# Mutating an antibody Fv against a cyanobacterial helix-turn-helix protein

The starting design was an antibody Fv modelled against a largely helical face of a helix-turn-helix domain protein from Cyanophyceae.

Target: MTFGVIFVKDLYKSVVNKYMGLVRLRIREYAKERGWTIKEVSERSGVVYSTLRTYARSPGLATVDVTALQKLARTFDVMMEDLIEVVEE

Starting design: VH: QVQLQESGPGLVKPSQTLSLTCTVSGYSISRVGAWNWIRQHPGKGLEWIGYIYSSGRTNYNPSLKSRVTISRDTSKNQFSLKLSSVTAADTAVYYCARTSLSLAYWGQGTLVTVSS VL: DVVMTQSPLSLPVTLGQPASISCRSSQSLEDDDGFIYLEWFQQRPGQSPRLLIYGADDRASGVPDRFSGSGSGTDFTLKISRVEAEDVGVYYCYQSLHLPYTFGQGTKLEIK

The two are predicted to dock like this:
Amino acid sequence: MTFGVIFVKDLYKSVVNKYMGLVRLRIREYAKERGWTIKEVSERSGVVYSTLRTYARSPGLATVDVTALQKLARTFDVMMEDLIEVVEE
Amino acid sequence: QVQLQESGPGLVKPSQTLSLTCTVSGYSISRVGAWNWIRQHPGKGLEWIGYIYSSGRTNYNPSLKSRVTISRDTSKNQFSLKLSSVTAADTAVYYCARTSLSLAYWGQGTLVTVSS
Amino acid sequence: DVVMTQSPLSLPVTLGQPASISCRSSQSLEDDDGFIYLEWFQQRPGQSPRLLIYGADDRASGVPDRFSGSGSGTDFTLKISRVEAEDVGVYYCYQSLHLPYTFGQGTKLEIK
């Protein structure tokens, strides 16, 4: 058994999986339910459009700005936990 | 695990109202999502009937709009389809489904036959 | 209504070979923010439809990586890199941008 090669490969996969995004934001779902574009959500919430598009497109985020989440939750009139989906690999 | 299961009579007489219920487990129907009814005639394609959002807002296929009502009962975590004035053309497998931008879940389907 | 046209309607494939299914929409499935509302479903014999691809190119959870989607605007493609016996069934494209939401006619995939 080639211990060095297999060990390094397994460690690399473990590290990569640890740093994969674990959070998806339900921004598009709530916008669609209200008949809003993402641009309109940006205007209503005060979250910068480029940030909002990044959040809305991501299948899994490693980090999320809590202030942006609070603004979005207020804009959609939901709890912050309602915006968050924990995603597993 | 979100699971959807259709229930209702498998046989309905012409001119009566077809009534189906979808029971949802593992996810609250009050949370964001579109709760759909979709049907398929045996050996044919799929037809979207309509949906209800968590807000209660509905949209129906115009081909069926005058005959369709979709409603929900949040206390039972259920949503329902009523299709009035049925004919043999309404014979199909009926599916309930949660379709969204990221995930979709389908029930197993239930055959409803419209026959005298 | 947005017409969804699939090609081919019948697709016999040899095990282990690639397969490709085309879907064309009568209107763009891209919204003002650049998101695409095209989904692919698989329906195995005797089963309900299963989501394979959403957003034209994102695989749904649990879908093998031999399935991939591509396309934009009005032209979309589902590819299976190596067909397996379990892939037998009917494949549907579906648009959820323009009401009423509509499906393609289906493509029946069979093993030769």

H: and L: mark heavy- and light-chain residues, numbered sequentially along each chain; target residues have no prefix. The heavy loops covered R24, R26 and the helix spanning R28 to E33. CDR-L1 reached R28, I38, Y49, R53, A56 and R57, while CDR-L3 hydrogen-bonded to K32.

All structures and binding effects here were computed, not measured. Each mutant was compared with the template, the best design so far, and its mutations were kept only where stated.

## Mutant 1: V to S at H:32, D to N at L:33, Y to F at L:101

H:V32 lay against R26, E29 and Y30. L:D33 hydrogen-bonded with Y49, R53 and the I38 backbone, and L:Y101 with K32. Predicted affinity decreased sharply. No reliable pose emerged, leaving the cause unresolved.

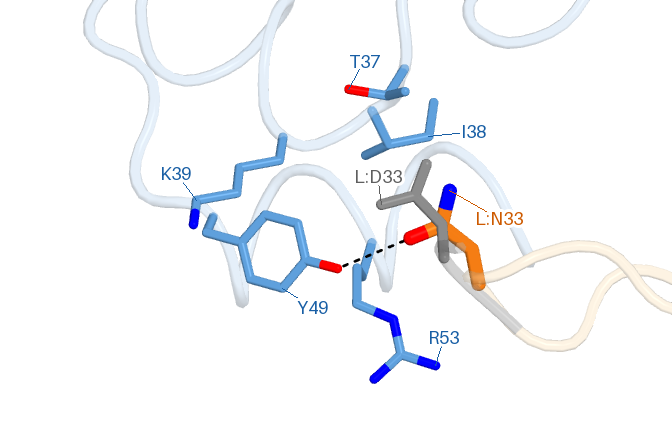
D to N at position L:33 near I38, Y49 and R53, with the old side chain gray, the new orange and target residues blue. Dashes in these pictures mark polar contacts in a single prediction; some don't hold up in repeat predictions, and the text doesn't count them.

## Mutant 2: V to N at H:32, D to L at L:33, S to Y at L:96

H:V32 and L:D33 had those same contacts, and L:S96 made a backbone hydrogen bond to K32. Predicted affinity decreased. In a shifted pose, H:N32 touched only R26, while L:Y96 kept its bond. L:L33 met R28, I38, R53 and R57 but lost the aspartate's hydrogen bonds, a plausible cost of going nonpolar.

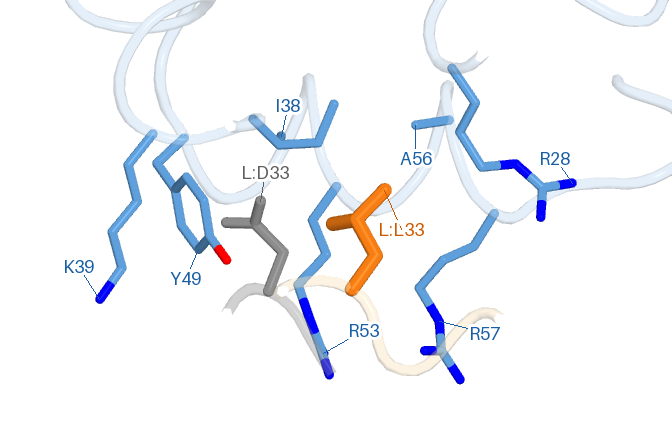
D to L at position L:33, beside R28, I38 and R53.

## Mutant 3: V to T at H:32, S to R at H:55, D to Y at L:33

Alongside the same valine and aspartate, this mutant replaced H:S55, which touched and hydrogen-bonded to E33. The decrease in predicted affinity was large. The binder shifted: H:T32 met R26 and D82, and L:Y33 spread across R28, I38 and their neighbours without bonding to Y49. H:R55 reached the D77 backbone but approached R34, possibly causing repulsion.

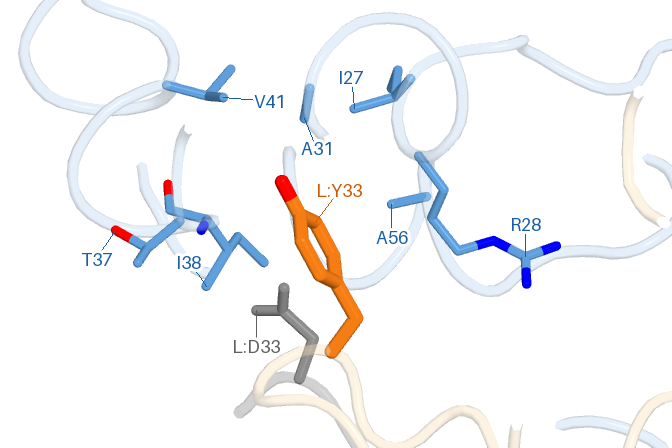
D to Y at position L:33 near R28, I38 and A56, with the old binder laid onto the new pose.

## Mutant 4: D to Q at L:33, F to Y at L:35

L:D33 bonded with I38, Y49 and R53, while L:F35 rested against R28, A56 and R57. Predicted affinity fell steeply. The binder could not be placed confidently; perhaps CDR-L1 lacked room for larger side chains.

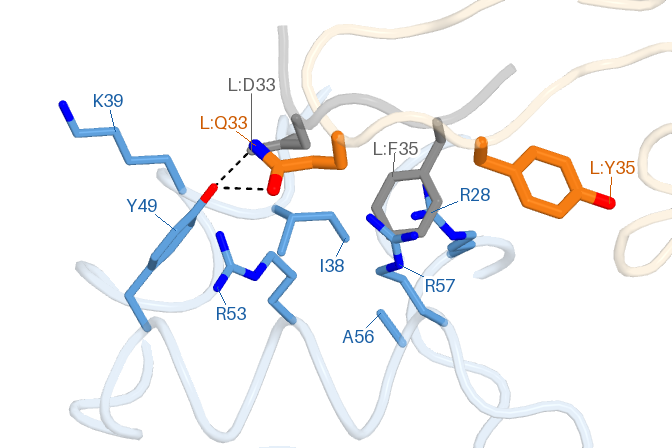
D to Q at position L:33 and F to Y at position L:35, near R28, Y49 and R57.

## Mutant 5: S to G at H:54, S to L at H:55, F to L at L:35

Both serines made backbone hydrogen bonds to E33, and L:F35 covered R28, A56 and R57. Predicted affinity decreased greatly. H:G54 kept its bond, H:L55 merely touched E33, and L:L35 no longer reached A56. Either loss, or glycine's flexibility, could have contributed.

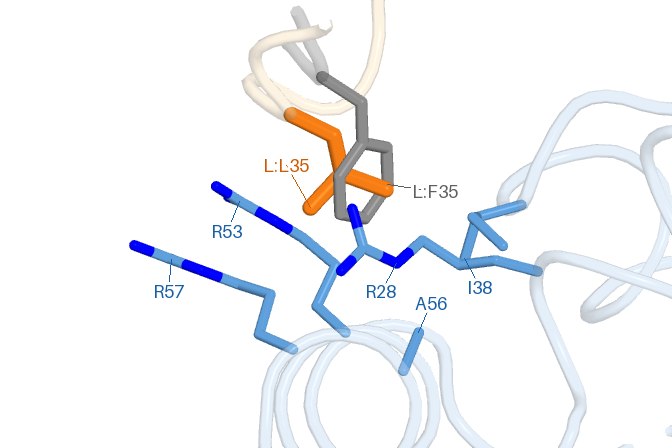
F to L at position L:35, beside R28, A56 and R57.

## Mutant 6: Y to F at H:53, G to R at L:34

H:Y53 leaned on E33, and L:G34 grazed R57. Predicted affinity increased, and this mutant became the template. H:F53 contacted both K32 and E33, and L:R34 made a backbone hydrogen bond to R53. L:F35 also reached R53, and L:D58 formed a salt bridge with R57. Together, these gains apparently outweighed losing the bond from L:S96 to K32.

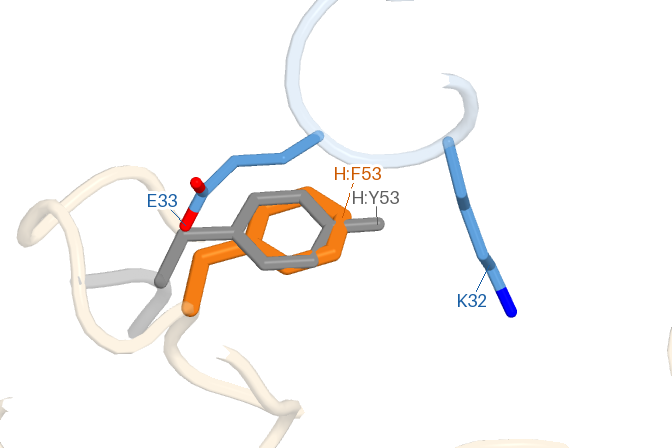
Y to F at position H:53, beside K32 and E33.

## Mutant 7: A to D at H:34, T to S at H:99, L to D at H:101

H:A34 and H:T99 had no stable target contacts, whereas H:L101 lay against R28 and E29. An increase in predicted affinity made this the new template. H:D34 formed a salt bridge with K32, and H:D101 another with R24; H:S99 stayed unengaged. Pairing carboxylates with these basic residues probably helped, though no mutation was tested alone.

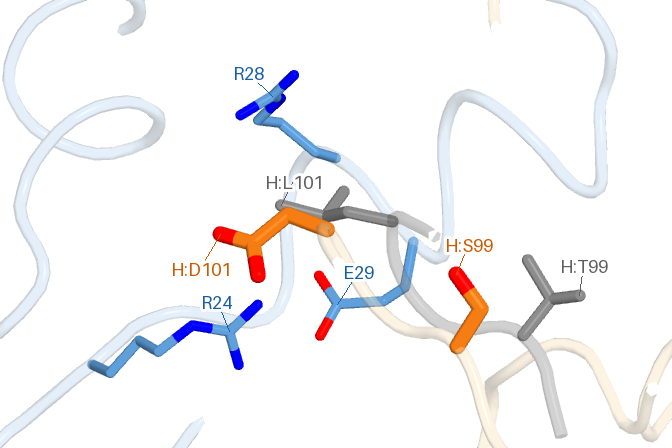
L to D at position H:101 and T to S at position H:99, with R24, R28 and E29.

## Mutant 8: Y to V at H:51, S to D at H:100, D to N at L:58

H:Y51 touched K32, H:S100 touched E29, and L:D58 paired with R57. Predicted affinity dropped sharply, and no dependable pose was found. Placing an acid beside E29, removing a ring and neutralizing a salt-bridge partner were all possible causes.

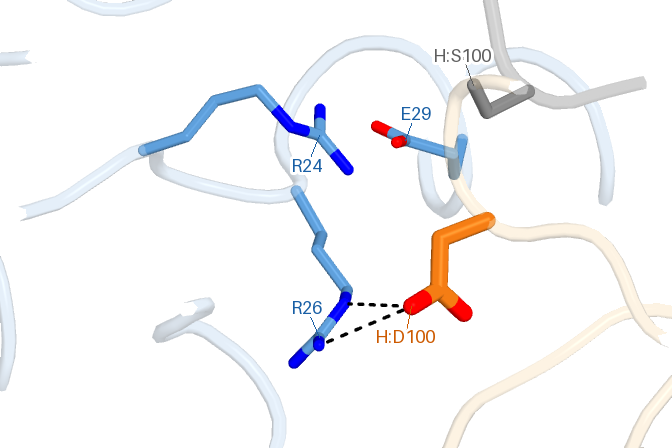
S to D at position H:100, near R24, R26 and E29.

## Mutant 9: F to Y at H:53, R to E at H:57, F to Y at L:35

H:F53 contacted K32 and E33, H:R57 bonded to the E33 backbone, and L:F35 met R28, R53, A56 and R57. A large decrease in predicted affinity followed. The pose was uncertain, but glutamate's inability to replace arginine as a hydrogen-bond donor may have mattered.

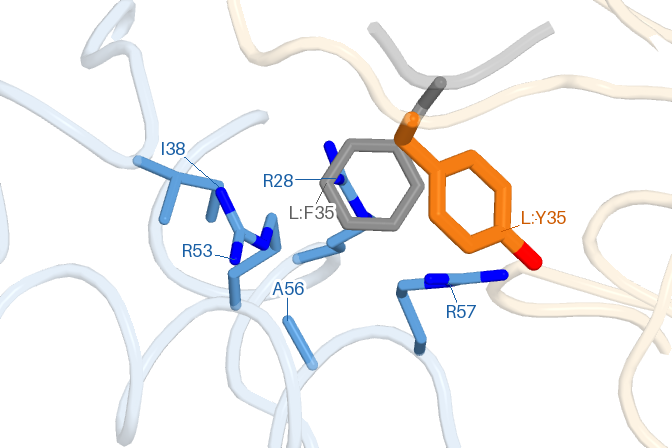
F to Y at position L:35, among R28, R53, A56 and R57.

## Mutant 10: Y to N at H:27, S to A at H:54, D to S at L:32

H:Y27 brushed R26, H:S54 now only grazed E33, and L:D32 had no lasting contact. Predicted affinity increased, so all three mutations entered the template. H:A54 made a backbone hydrogen bond to E33, L:S32 lightly touched T37 and Y49, and H:N27 had no steady partner. However, H:S55 lost one bond to E33, and H:D34 lost packing against K32 while keeping its salt bridge. These contacts did not clearly explain the gain.

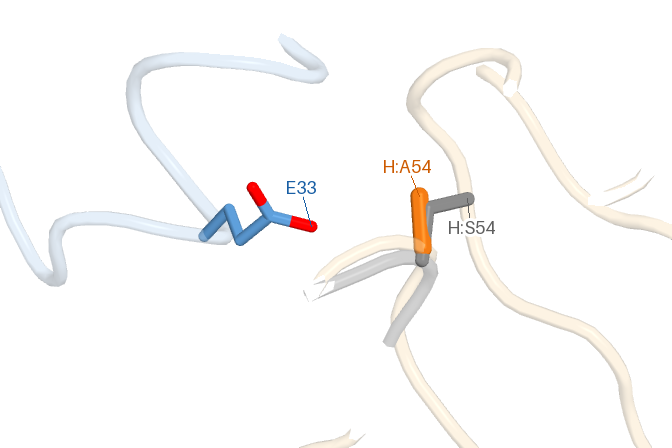
S to A at position H:54, beside E33.

## Mutant 11: F to Y at H:53, R to E at L:34, Y to R at L:54

H:F53 covered K32 and E33, L:R34 bonded to R53, and framework residue L:Y54 skimmed P59. Predicted affinity decreased markedly. L:E34 gained a salt bridge with R53, but L:R54 had no stable contact and H:Y53 touched only K32. H:Y51 left K32, and H:A54 and H:S55 lost their bonds to E33, suggesting that a loosened CDR-H2 outweighed the new charge pair.

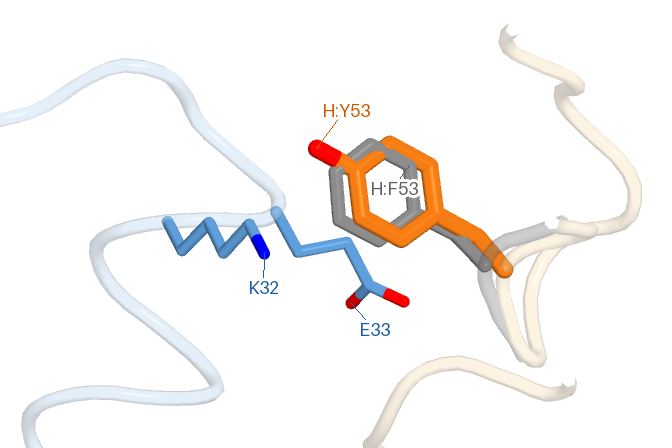
F to Y at position H:53, beside K32 and E33.

## Mutant 12: R to E at H:57, S to T at H:100, Y to S at L:101

H:R57 bonded to the E33 backbone, H:S100 touched E29, and L:Y101 bonded to K32. Predicted affinity fell far below the template's. No trustworthy pose resulted, perhaps because all three mutations disturbed the grip on one helix.

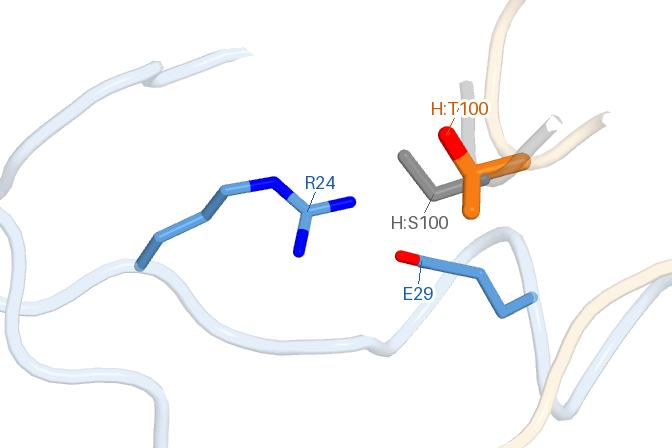
S to T at position H:100, near R24 and E29.

## Mutant 13: R to S at H:31, F to P at H:53, D to S at L:33

H:R31 touched R26 despite their like charges, and H:F53 covered K32 and E33. The hydrogen bonds of L:D33 now also included the K39 backbone. Predicted affinity decreased steeply, with no settled pose. Proline may have distorted CDR-H2, and serine may have been too short for the aspartate's network.

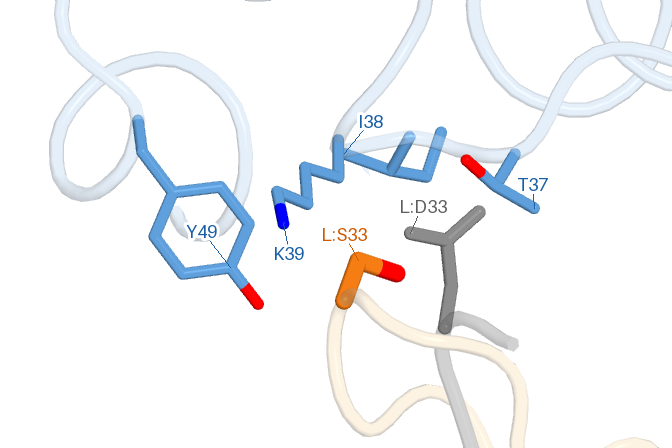
D to S at position L:33, near I38, K39 and Y49.

## Mutant 14: D to M at L:33, R to Y at L:34

L:D33 bonded with I38, K39, Y49 and R53, and L:R34 with R53. The result was a large decrease in predicted affinity. L:M33 only brushed Y49 and R53, L:Y34 grazed R53, and L:Y37 lost its hydrogen bond to R28. CDR-L1 had apparently lost its polar anchor.

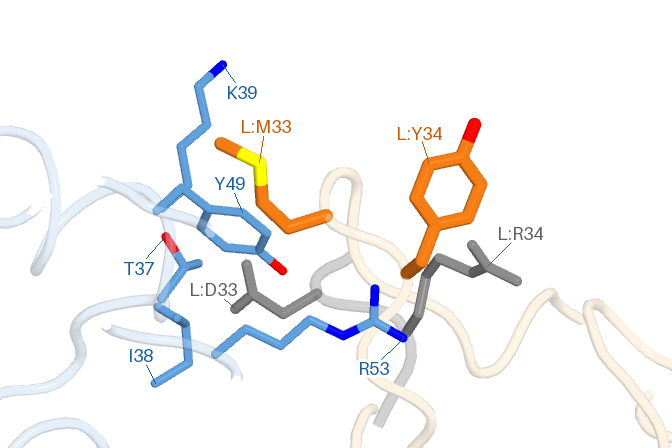
D to M at position L:33 and R to Y at position L:34, near I38, Y49 and R53.

## Mutant 15: R to Y at H:57, S to G at L:32

H:R57 bonded to the E33 backbone, while L:S32 skimmed T37 and Y49. Predicted affinity decreased greatly. Without a reliable pose, a lost arginine bond or a floppier CDR-L1 remained conjecture.

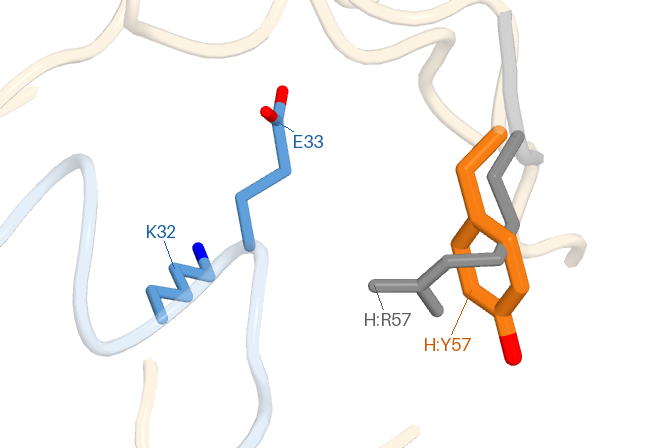
R to Y at position H:57 near K32 and E33, with the mutant laid onto the template's pose.

## The final design

Mutant 10 was the best overall, also carrying the mutations of mutants 6 and 7. Its interface was confidently modelled, and its predicted affinity was far above the starting design's.

Final design: VH: QVQLQESGPGLVKPSQTLSLTCTVSGNSISRVGDWNWIRQHPGKGLEWIGYIFASGRTNYNPSLKSRVTISRDTSKNQFSLKLSSVTAADTAVYYCARSSDSLAYWGQGTLVTVSS VL: DVVMTQSPLSLPVTLGQPASISCRSSQSLEDSDRFIYLEWFQQRPGQSPRLLIYGADDRASGVPDRFSGSGSGTDFTLKISRVEAEDVGVYYCYQSLHLPYTFGQGTKLEIK

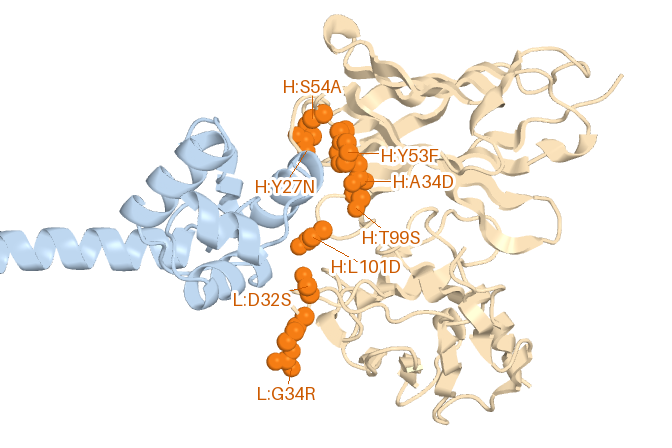
The final complex, with the target pale blue, the binder pale orange and mutated side chains as orange spheres.

## What this target wanted

The predictions favored acids facing basic residues: H:D34 at K32 and H:D101 at R24. Along the helix carrying K32 and E33, they favored nonpolar H:V32, aromatic H:Y51 and H:F53, small H:A54, H:S55 and H:S100, and hydrogen bonds from H:R57 and L:Y101. In CDR-L1, they favored the short carboxylate of L:D33 near I38, K39 and Y49, followed by L:R34 and the plain ring of L:F35.

The predictions argued against replacing L:D33, L:F35, H:V32 or H:R57, loosening CDR-H2 from E33, or adding an acid beside E29. Because every mutant combined mutations, these preferences remained inferences for any single position.